Q: The target is a protein-tyrosine-phosphatase from Parahaliea: MKLTELFGFRRPPDYSVLLVCRANLCRSPMAQLMLAEVLRRKGMQNACRVASAGTEVTVAGRLMDPRASRVLAAKGIPLSRVKSRGICAEDFRRHRMILGLDRRVTARLRDRAPDDLEGRVADLSQFGCTAPEIPDPYYGTEAGFVRVYDLLLPVMESLADQLRREIQV

The starting nanobody, numbered sequentially: EVQLQASGGGLVQAGGSLRLSCAASRSGYVPSEMGWYRQAPGKQRELVASIRYSGKTKYPDSVKGRFAISRDNAENTVYLQMNSLKPEDTAVYYCNTVTYFDREFWGQGTQVTVSS

Structure prediction before any mutation:
Amino acid sequence: MKLTELFGFRRPPDYSVLLVCRANLCRSPMAQLMLAEVLRRKGMQNACRVASAGTEVTVAGRLMDPRASRVLAAKGIPLSRVKSRGICAEDFRRHRMILGLDRRVTARLRDRAPDDLEGRVADLSQFGCTAPEIPDPYYGTEAGFVRVYDLLLPVMESLADQLRREIQV
Amino acid sequence: EVQLQASGGGLVQAGGSLRLSCAASRSGYVPSEMGWYRQAPGKQRELVASIRYSGKTKYPDSVKGRFAISRDNAENTVYLQMNSLKPEDTAVYYCNTVTYFDREFWGQGTQVTVSS
Repeated sequence: MKLTELFGFRRPPDYSVLLVCRANLCRSPMAQLMLAEVLRRKGMQNACRVASAGTEVTVAGRLMDPRASRVLAAKGIPLSRVKSRGICAEDFRRHRMILGLDRRVTARLRDRAPDDLEGRVADLSQFGCTAPEIPDPYYGTEAGFVRVYDLLLPVMESLADQLRREIQV
Repeated sequence: EVQLQASGGGLVQAGGSLRLSCAASRSGYVPSEMGWYRQAPGKQRELVASIRYSGKTKYPDSVKGRFAISRDNAENTVYLQMNSLKPEDTAVYYCNTVTYFDREFWGQGTQVTVSS
């Protein structure tokens, strides 16, 4: 019997959410920082870890696209040094929810997930998003990054509301 | 706070069919997994079928091929089609849902009785 069970300690479950796009340079770092700020504004900054990764990362350790950071700064989202990385097998065990930001990414996540952990993969449709996929802004202009921000915000708000209900019962 | 309302049980002759349904009380809240369990008198509750949001299903050997689980993600409802029913399928059937964050919610159960 664990000590925590013996004393009847009640702690929030250890929650962690992973946001995943293809390269982890544009969409998923934006989503990560946006969700972290939405959670902070709700007083939940210590209740859930937020991270990001990519399914097809060719060069790890790169900072997010400067256009992404400019849009976030303009919208009042605190910046941090999120560095690109590829998703690994440990991510499926570490994170309670793994959210793919487009259909192709989500399909790849489900294919790569261990069979017993595939249920942790989620997609945008689960959050009432009418655009079930966030377009890759890389080959466009900064306006494309503003569009990504606008599509992501209601999804991050919906996810934060779900987390609030799950953690703050 | 999620409430599960199960229905569709009843009395049926061996070889017959029943369809159970279970609706969650909150629209827009989509659990990662939904399932059906059963408990006969004097026995432990056992899994009958489960289904993930992705559509992946799981069945124990005792019901495989006879029972089919499905879900309507838009209506947050899970169904269990039970065919070729046997007296040993007699039990109280409970639906449940599991959130992405490991919270479970259980329905009140519905009686299924299979007569010979």

A: All structures and binding outcomes here are computational predictions, and none has been measured.

Q: Would ordering the Y29R, S54R, R103N variant give me a better binder?

A: No, it is predicted to be far worse, with no reliable binding pose. Originally, binder Y29 grazes the target, S54 hydrogen-bonds to target E118 beside R110, and R103 hydrogen-bonds to target R165's backbone. No single substitution can be blamed.

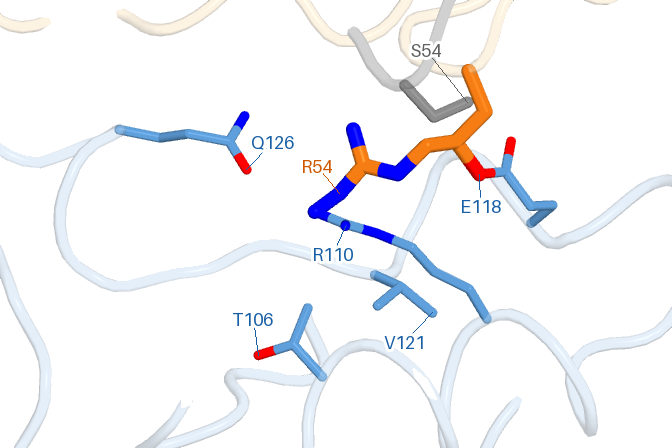
S54R near target R110, E118 and V121, with the old side chain gray, the new one orange and target residues blue. The close-ups each come from a single predicted structure, whose polar contacts are dashed; the description keeps to bonds found in a majority of the models.

Q: Do R26M, R52Q and Y100D strengthen or weaken the complex?

A: They weaken it greatly in the prediction, leaving no dependable pose. Binder R26 no longer brings positive charge near target R165, but R52's salt bridge to target E118 goes too. So does the binder's Y100 ring, which rests against target M97, R120, A122 and Q126.

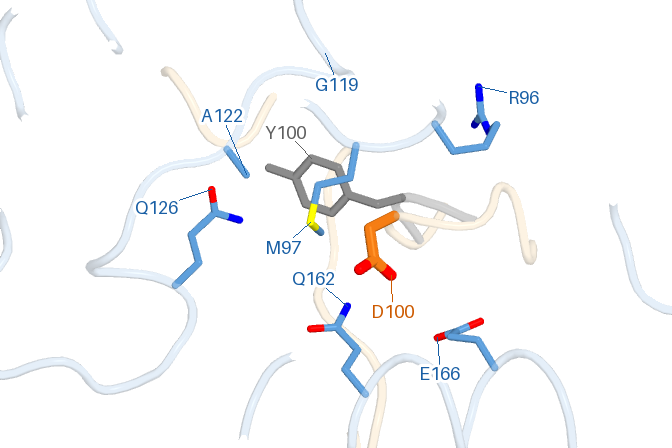
Y100D laid onto the earlier design's pose, near target M97, A122 and Q126.

Q: Is the S32P, Y100R, D102G variant predicted to bind weaker than the running best, or stronger?

A: Much weaker, the prediction suggests, and its placement is uncertain. Binder S32 only brushes target G119, whereas Y100 hydrogen-bonds to target Q126 and the V121 backbone, and D102 forms a salt bridge with target R96. Their effects cannot be separated here.

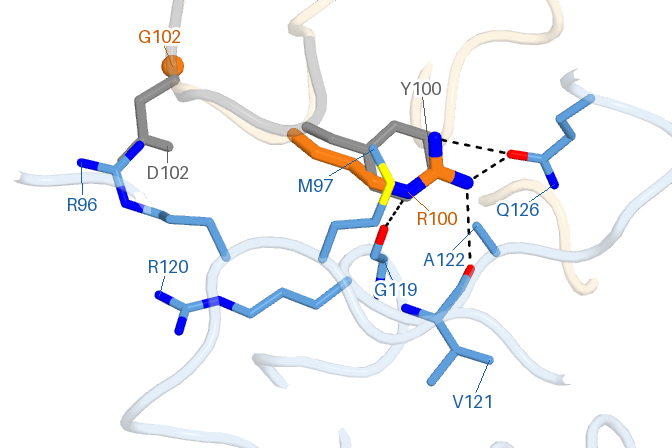
Y100R and D102G near target R96, M97 and Q126.

Q: Do S54R, K56R and D102W strengthen the binder's hold?

A: No, predicted binding gets far weaker, without a trustworthy pose. Binder S54 and K56 both touch target E118, and D102 pairs with target R96. Adding bulk while removing that charge pair may be too disruptive.

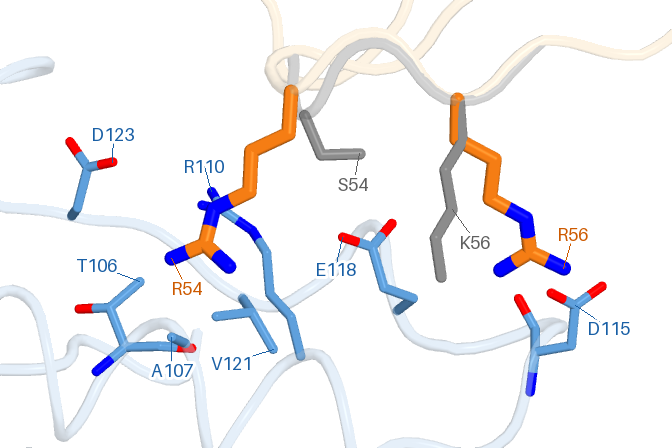
S54R and K56R laid onto the earlier design's pose, near target R110, D115 and E118.

Q: Would ordering Y100W give me a better binder?

A: No, a far worse one is expected, with no convincing pose. Tryptophan is aromatic but larger than tyrosine and lacks its hydroxyl. That suggests the site around target M97, V121 and Q126 needs tyrosine's particular shape or hydrogen bonding.

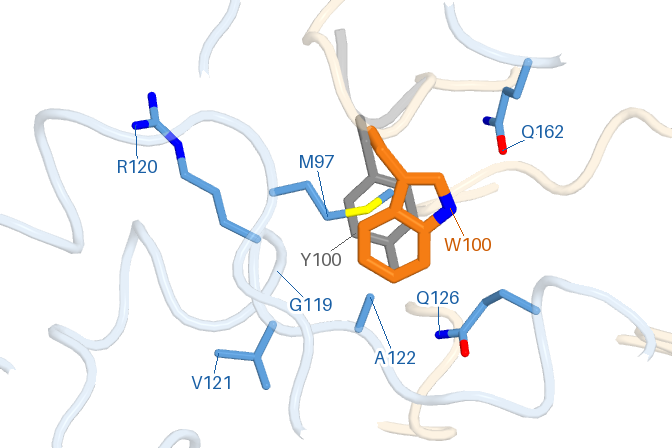
Y100W near target M97, V121, A122 and Q126.

Q: Does R52T strengthen or weaken the complex?

A: It is predicted to strengthen it, and becomes the running best. The arginine's salt bridge to target E118 and hydrogen bond to the D115 backbone give way to a threonine hydrogen bond with E118, while contact with G119 remains. Binder S32 gains a hydrogen bond to target G119's backbone, and binder K56 meets target D115. The shorter side chain may let this target loop settle closer.

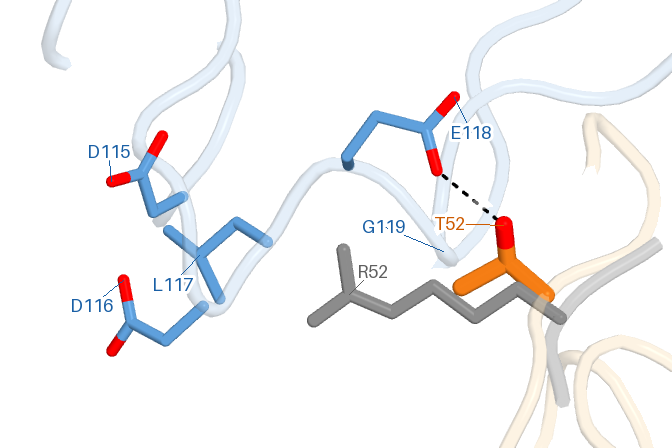
R52T beside target D115, E118 and G119.

Q: Is the S54P variant expected to bind weaker than the running best, or stronger?

A: Much weaker, as modelled. Proline still touches target R110 but has no hydroxyl for E118. The hydrogen bonds from binder T52 and S32 vanish too, although binder K56 gains a salt bridge to target E118. Serine seems to support a wider polar network.

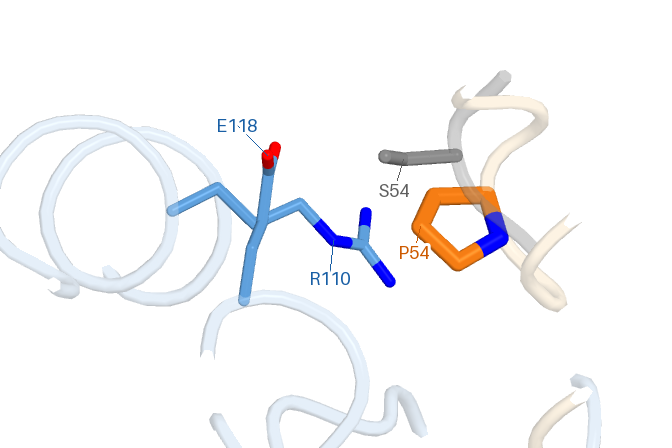
S54P with target R110 and E118.

Q: Do T52A, Y100F and R103P strengthen the binder's hold?

A: No, modelled binding gets far weaker and no clear pose emerges. The binder loses the hydroxyls of T52, which bonds to target E118, and Y100, which sits by V121 and Q126. Proline also replaces binder R103, which touches target V169. Any of these could matter.

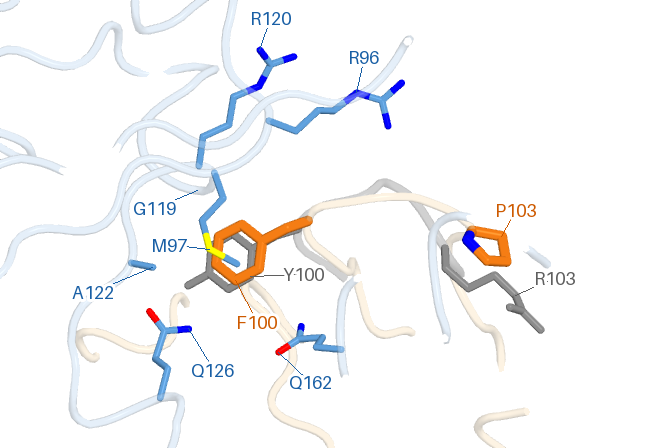
Y100F and R103P near target R96, M97 and Q126.

Q: Would ordering V30L, Y53L and S54Y together give me a better binder?

A: No, the prediction is far worse. Binder L30 keeps valine's contacts with target Q126, F127 and Q162 but loses its backbone hydrogen bond to Q162. Binder L53 gives up target D123 and a hydrogen bond to S125, while Y54 hydrogen-bonds to D123 instead of E118. Binder P31 and S32 also lose hydrogen bonds, so the larger residues may be displacing the loops.

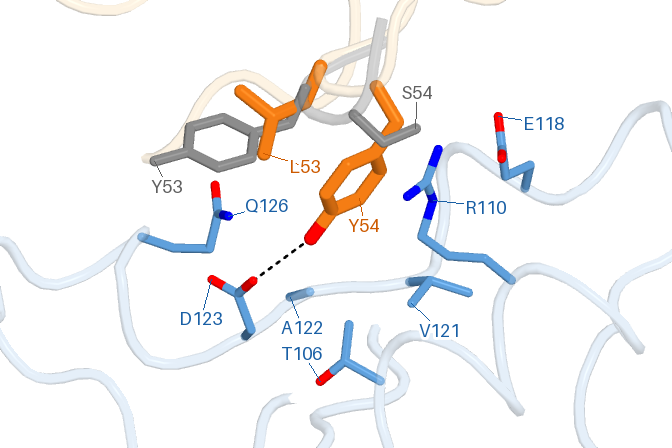
S54Y and Y53L near target R110, E118, D123 and Q126.

Q: Does S54R alone strengthen or weaken the complex?

A: It weakens the modelled complex greatly, leaving no credible pose. Serine fits against target R110 while bonding to E118; arginine probably crowds that space and repels R110. This could also account for the earlier variants containing S54R.

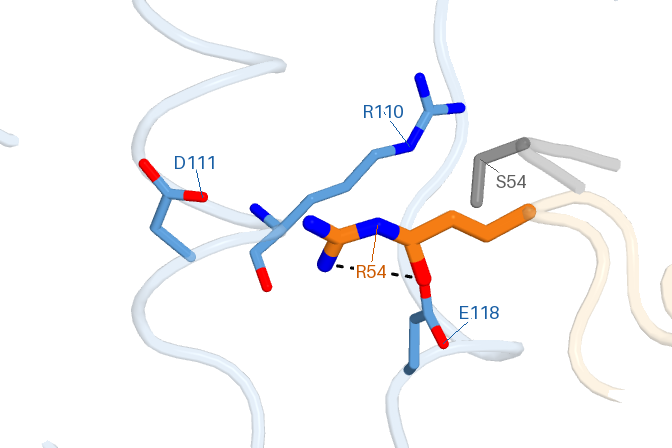
S54R near target R110, D111 and E118.

Q: Is the F101W variant predicted to bind weaker than the running best, or stronger?

A: Weaker, going by the prediction. Both rings touch target Y15, V17, R96, M97, L163 and E166. However, binder V30 and P31 lose backbone hydrogen bonds to target Q162 and Q126, and binder Y53 leaves target D123. The bigger ring may shift the whole binder.

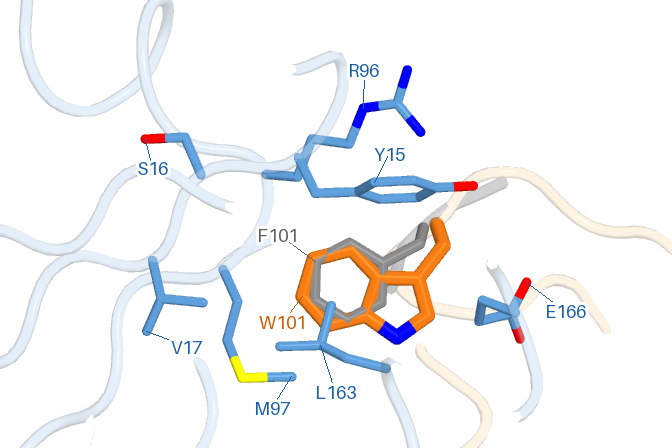
F101W among target Y15, V17, M97 and L163.

Q: Does F101V strengthen the binder's hold?

A: No, binding is expected to get far weaker. Valine touches target Y15, E166 and I167 but no longer reaches V17, R96, M97 or L163, apparently underfilling this largely hydrophobic pocket. Binder Y29 and P31 lose contacts too.

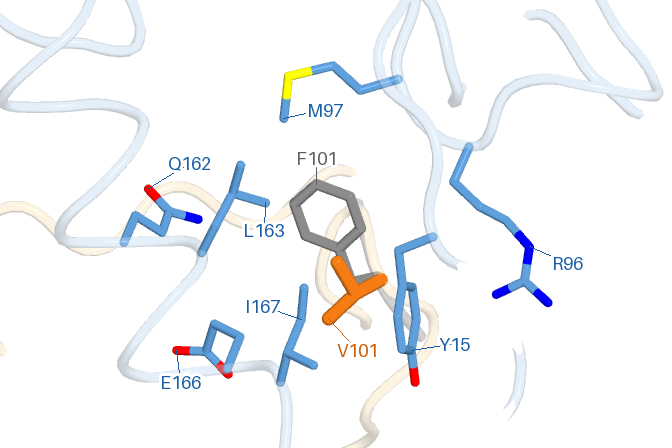
F101V near target Y15, L163, E166 and I167.

Q: Would ordering P31L give me a better binder?

A: Yes, it is predicted to be better, and becomes the running best. Binder position 31 keeps its backbone hydrogen bond to target Q126, and binder Y29 gains contact with target Q162. Leucine adds no contact itself, so removing proline may help by freeing the CDR1 loop.

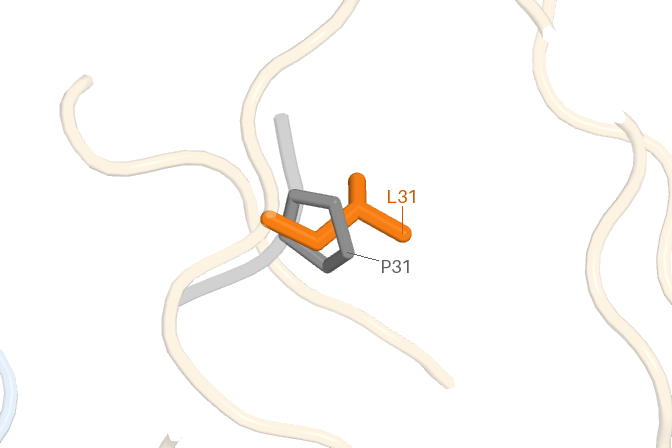
P31L, with no target residue close enough to draw.

Q: Do E33S, V98E and D102G strengthen or weaken the complex?

A: They strengthen it in the prediction, and all are carried forward. Binder E33 only grazes target G119, and neither S33 nor either residue at binder position 98 makes lasting contact. Binder G102 gives up the salt bridge to target R96 and merely brushes R96 and E166. The contacts don't explain the gain, and no substitution can take individual credit.

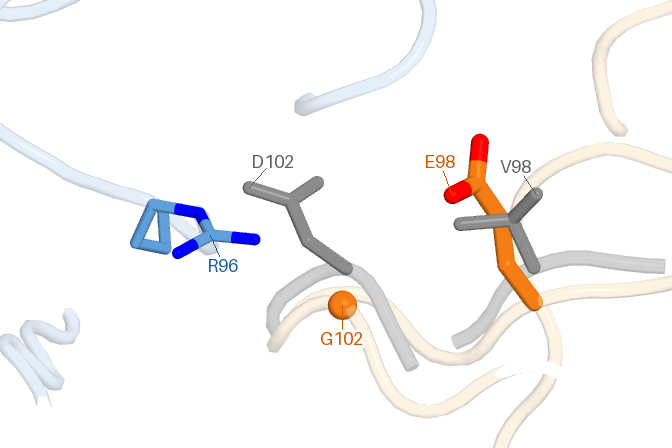
D102G and V98E, shown with target R96.

Q: Is the K56N variant expected to bind weaker than the running best, or stronger?

A: Probably neither; the predictions are roughly equal, so K56 stays. Lysine lies against target D115 and E118 and forms a salt bridge with D115, whereas asparagine hardly reaches either. That charge pair apparently contributes little.

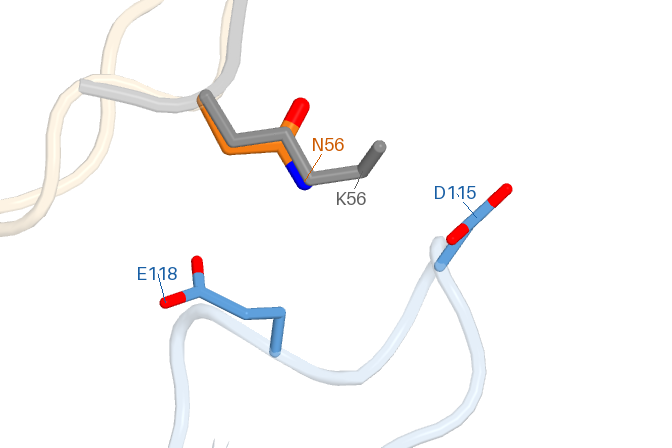
K56N near target D115 and E118.

Q: Which design is best overall?

A: The one carrying P31L, E33S, R52T, V98E and D102G, predicted to bind far better than the start, with a confidently modelled interface: EVQLQASGGGLVQAGGSLRLSCAASRSGYVLSSMGWYRQAPGKQRELVASITYSGKTKYPDSVKGRFAISRDNAENTVYLQMNSLKPEDTAVYYCNTETYFGREFWGQGTQVTVSS

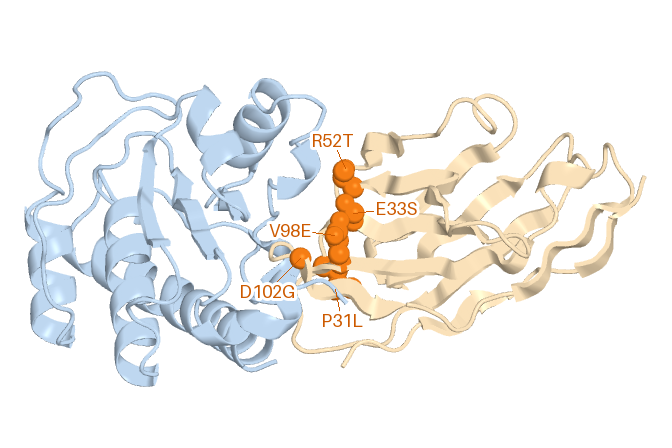
The final complex, with the target pale blue, the binder pale orange and side chains differing from the start as orange spheres.

Q: What does this target want from a binder?

A: The predictions favor closely fitting aromatics in CDR3: tyrosine at binder position 100, against target M97, V121 and Q126, and phenylalanine at 101, in the pocket lined by target Y15, V17, M97 and L163. Beside them, binder T99 hydrogen-bonds to target E166.

In CDR2, they favor small hydroxyl side chains, T52 and S54, bonding to target E118, with binder Y53 against target D123 and Q126. In CDR1, the backbones of binder G28, V30 and L31 bond to target R165, Q162 and Q126, and binder S32 bonds to target G119's backbone. Leucine is preferred over proline at binder position 31.

Salt bridges from binder positions 52, 56 and 102 appear dispensable. The predictions argue against arginine or proline at binder position 54, tryptophan at 100, and either tryptophan or valine at 101.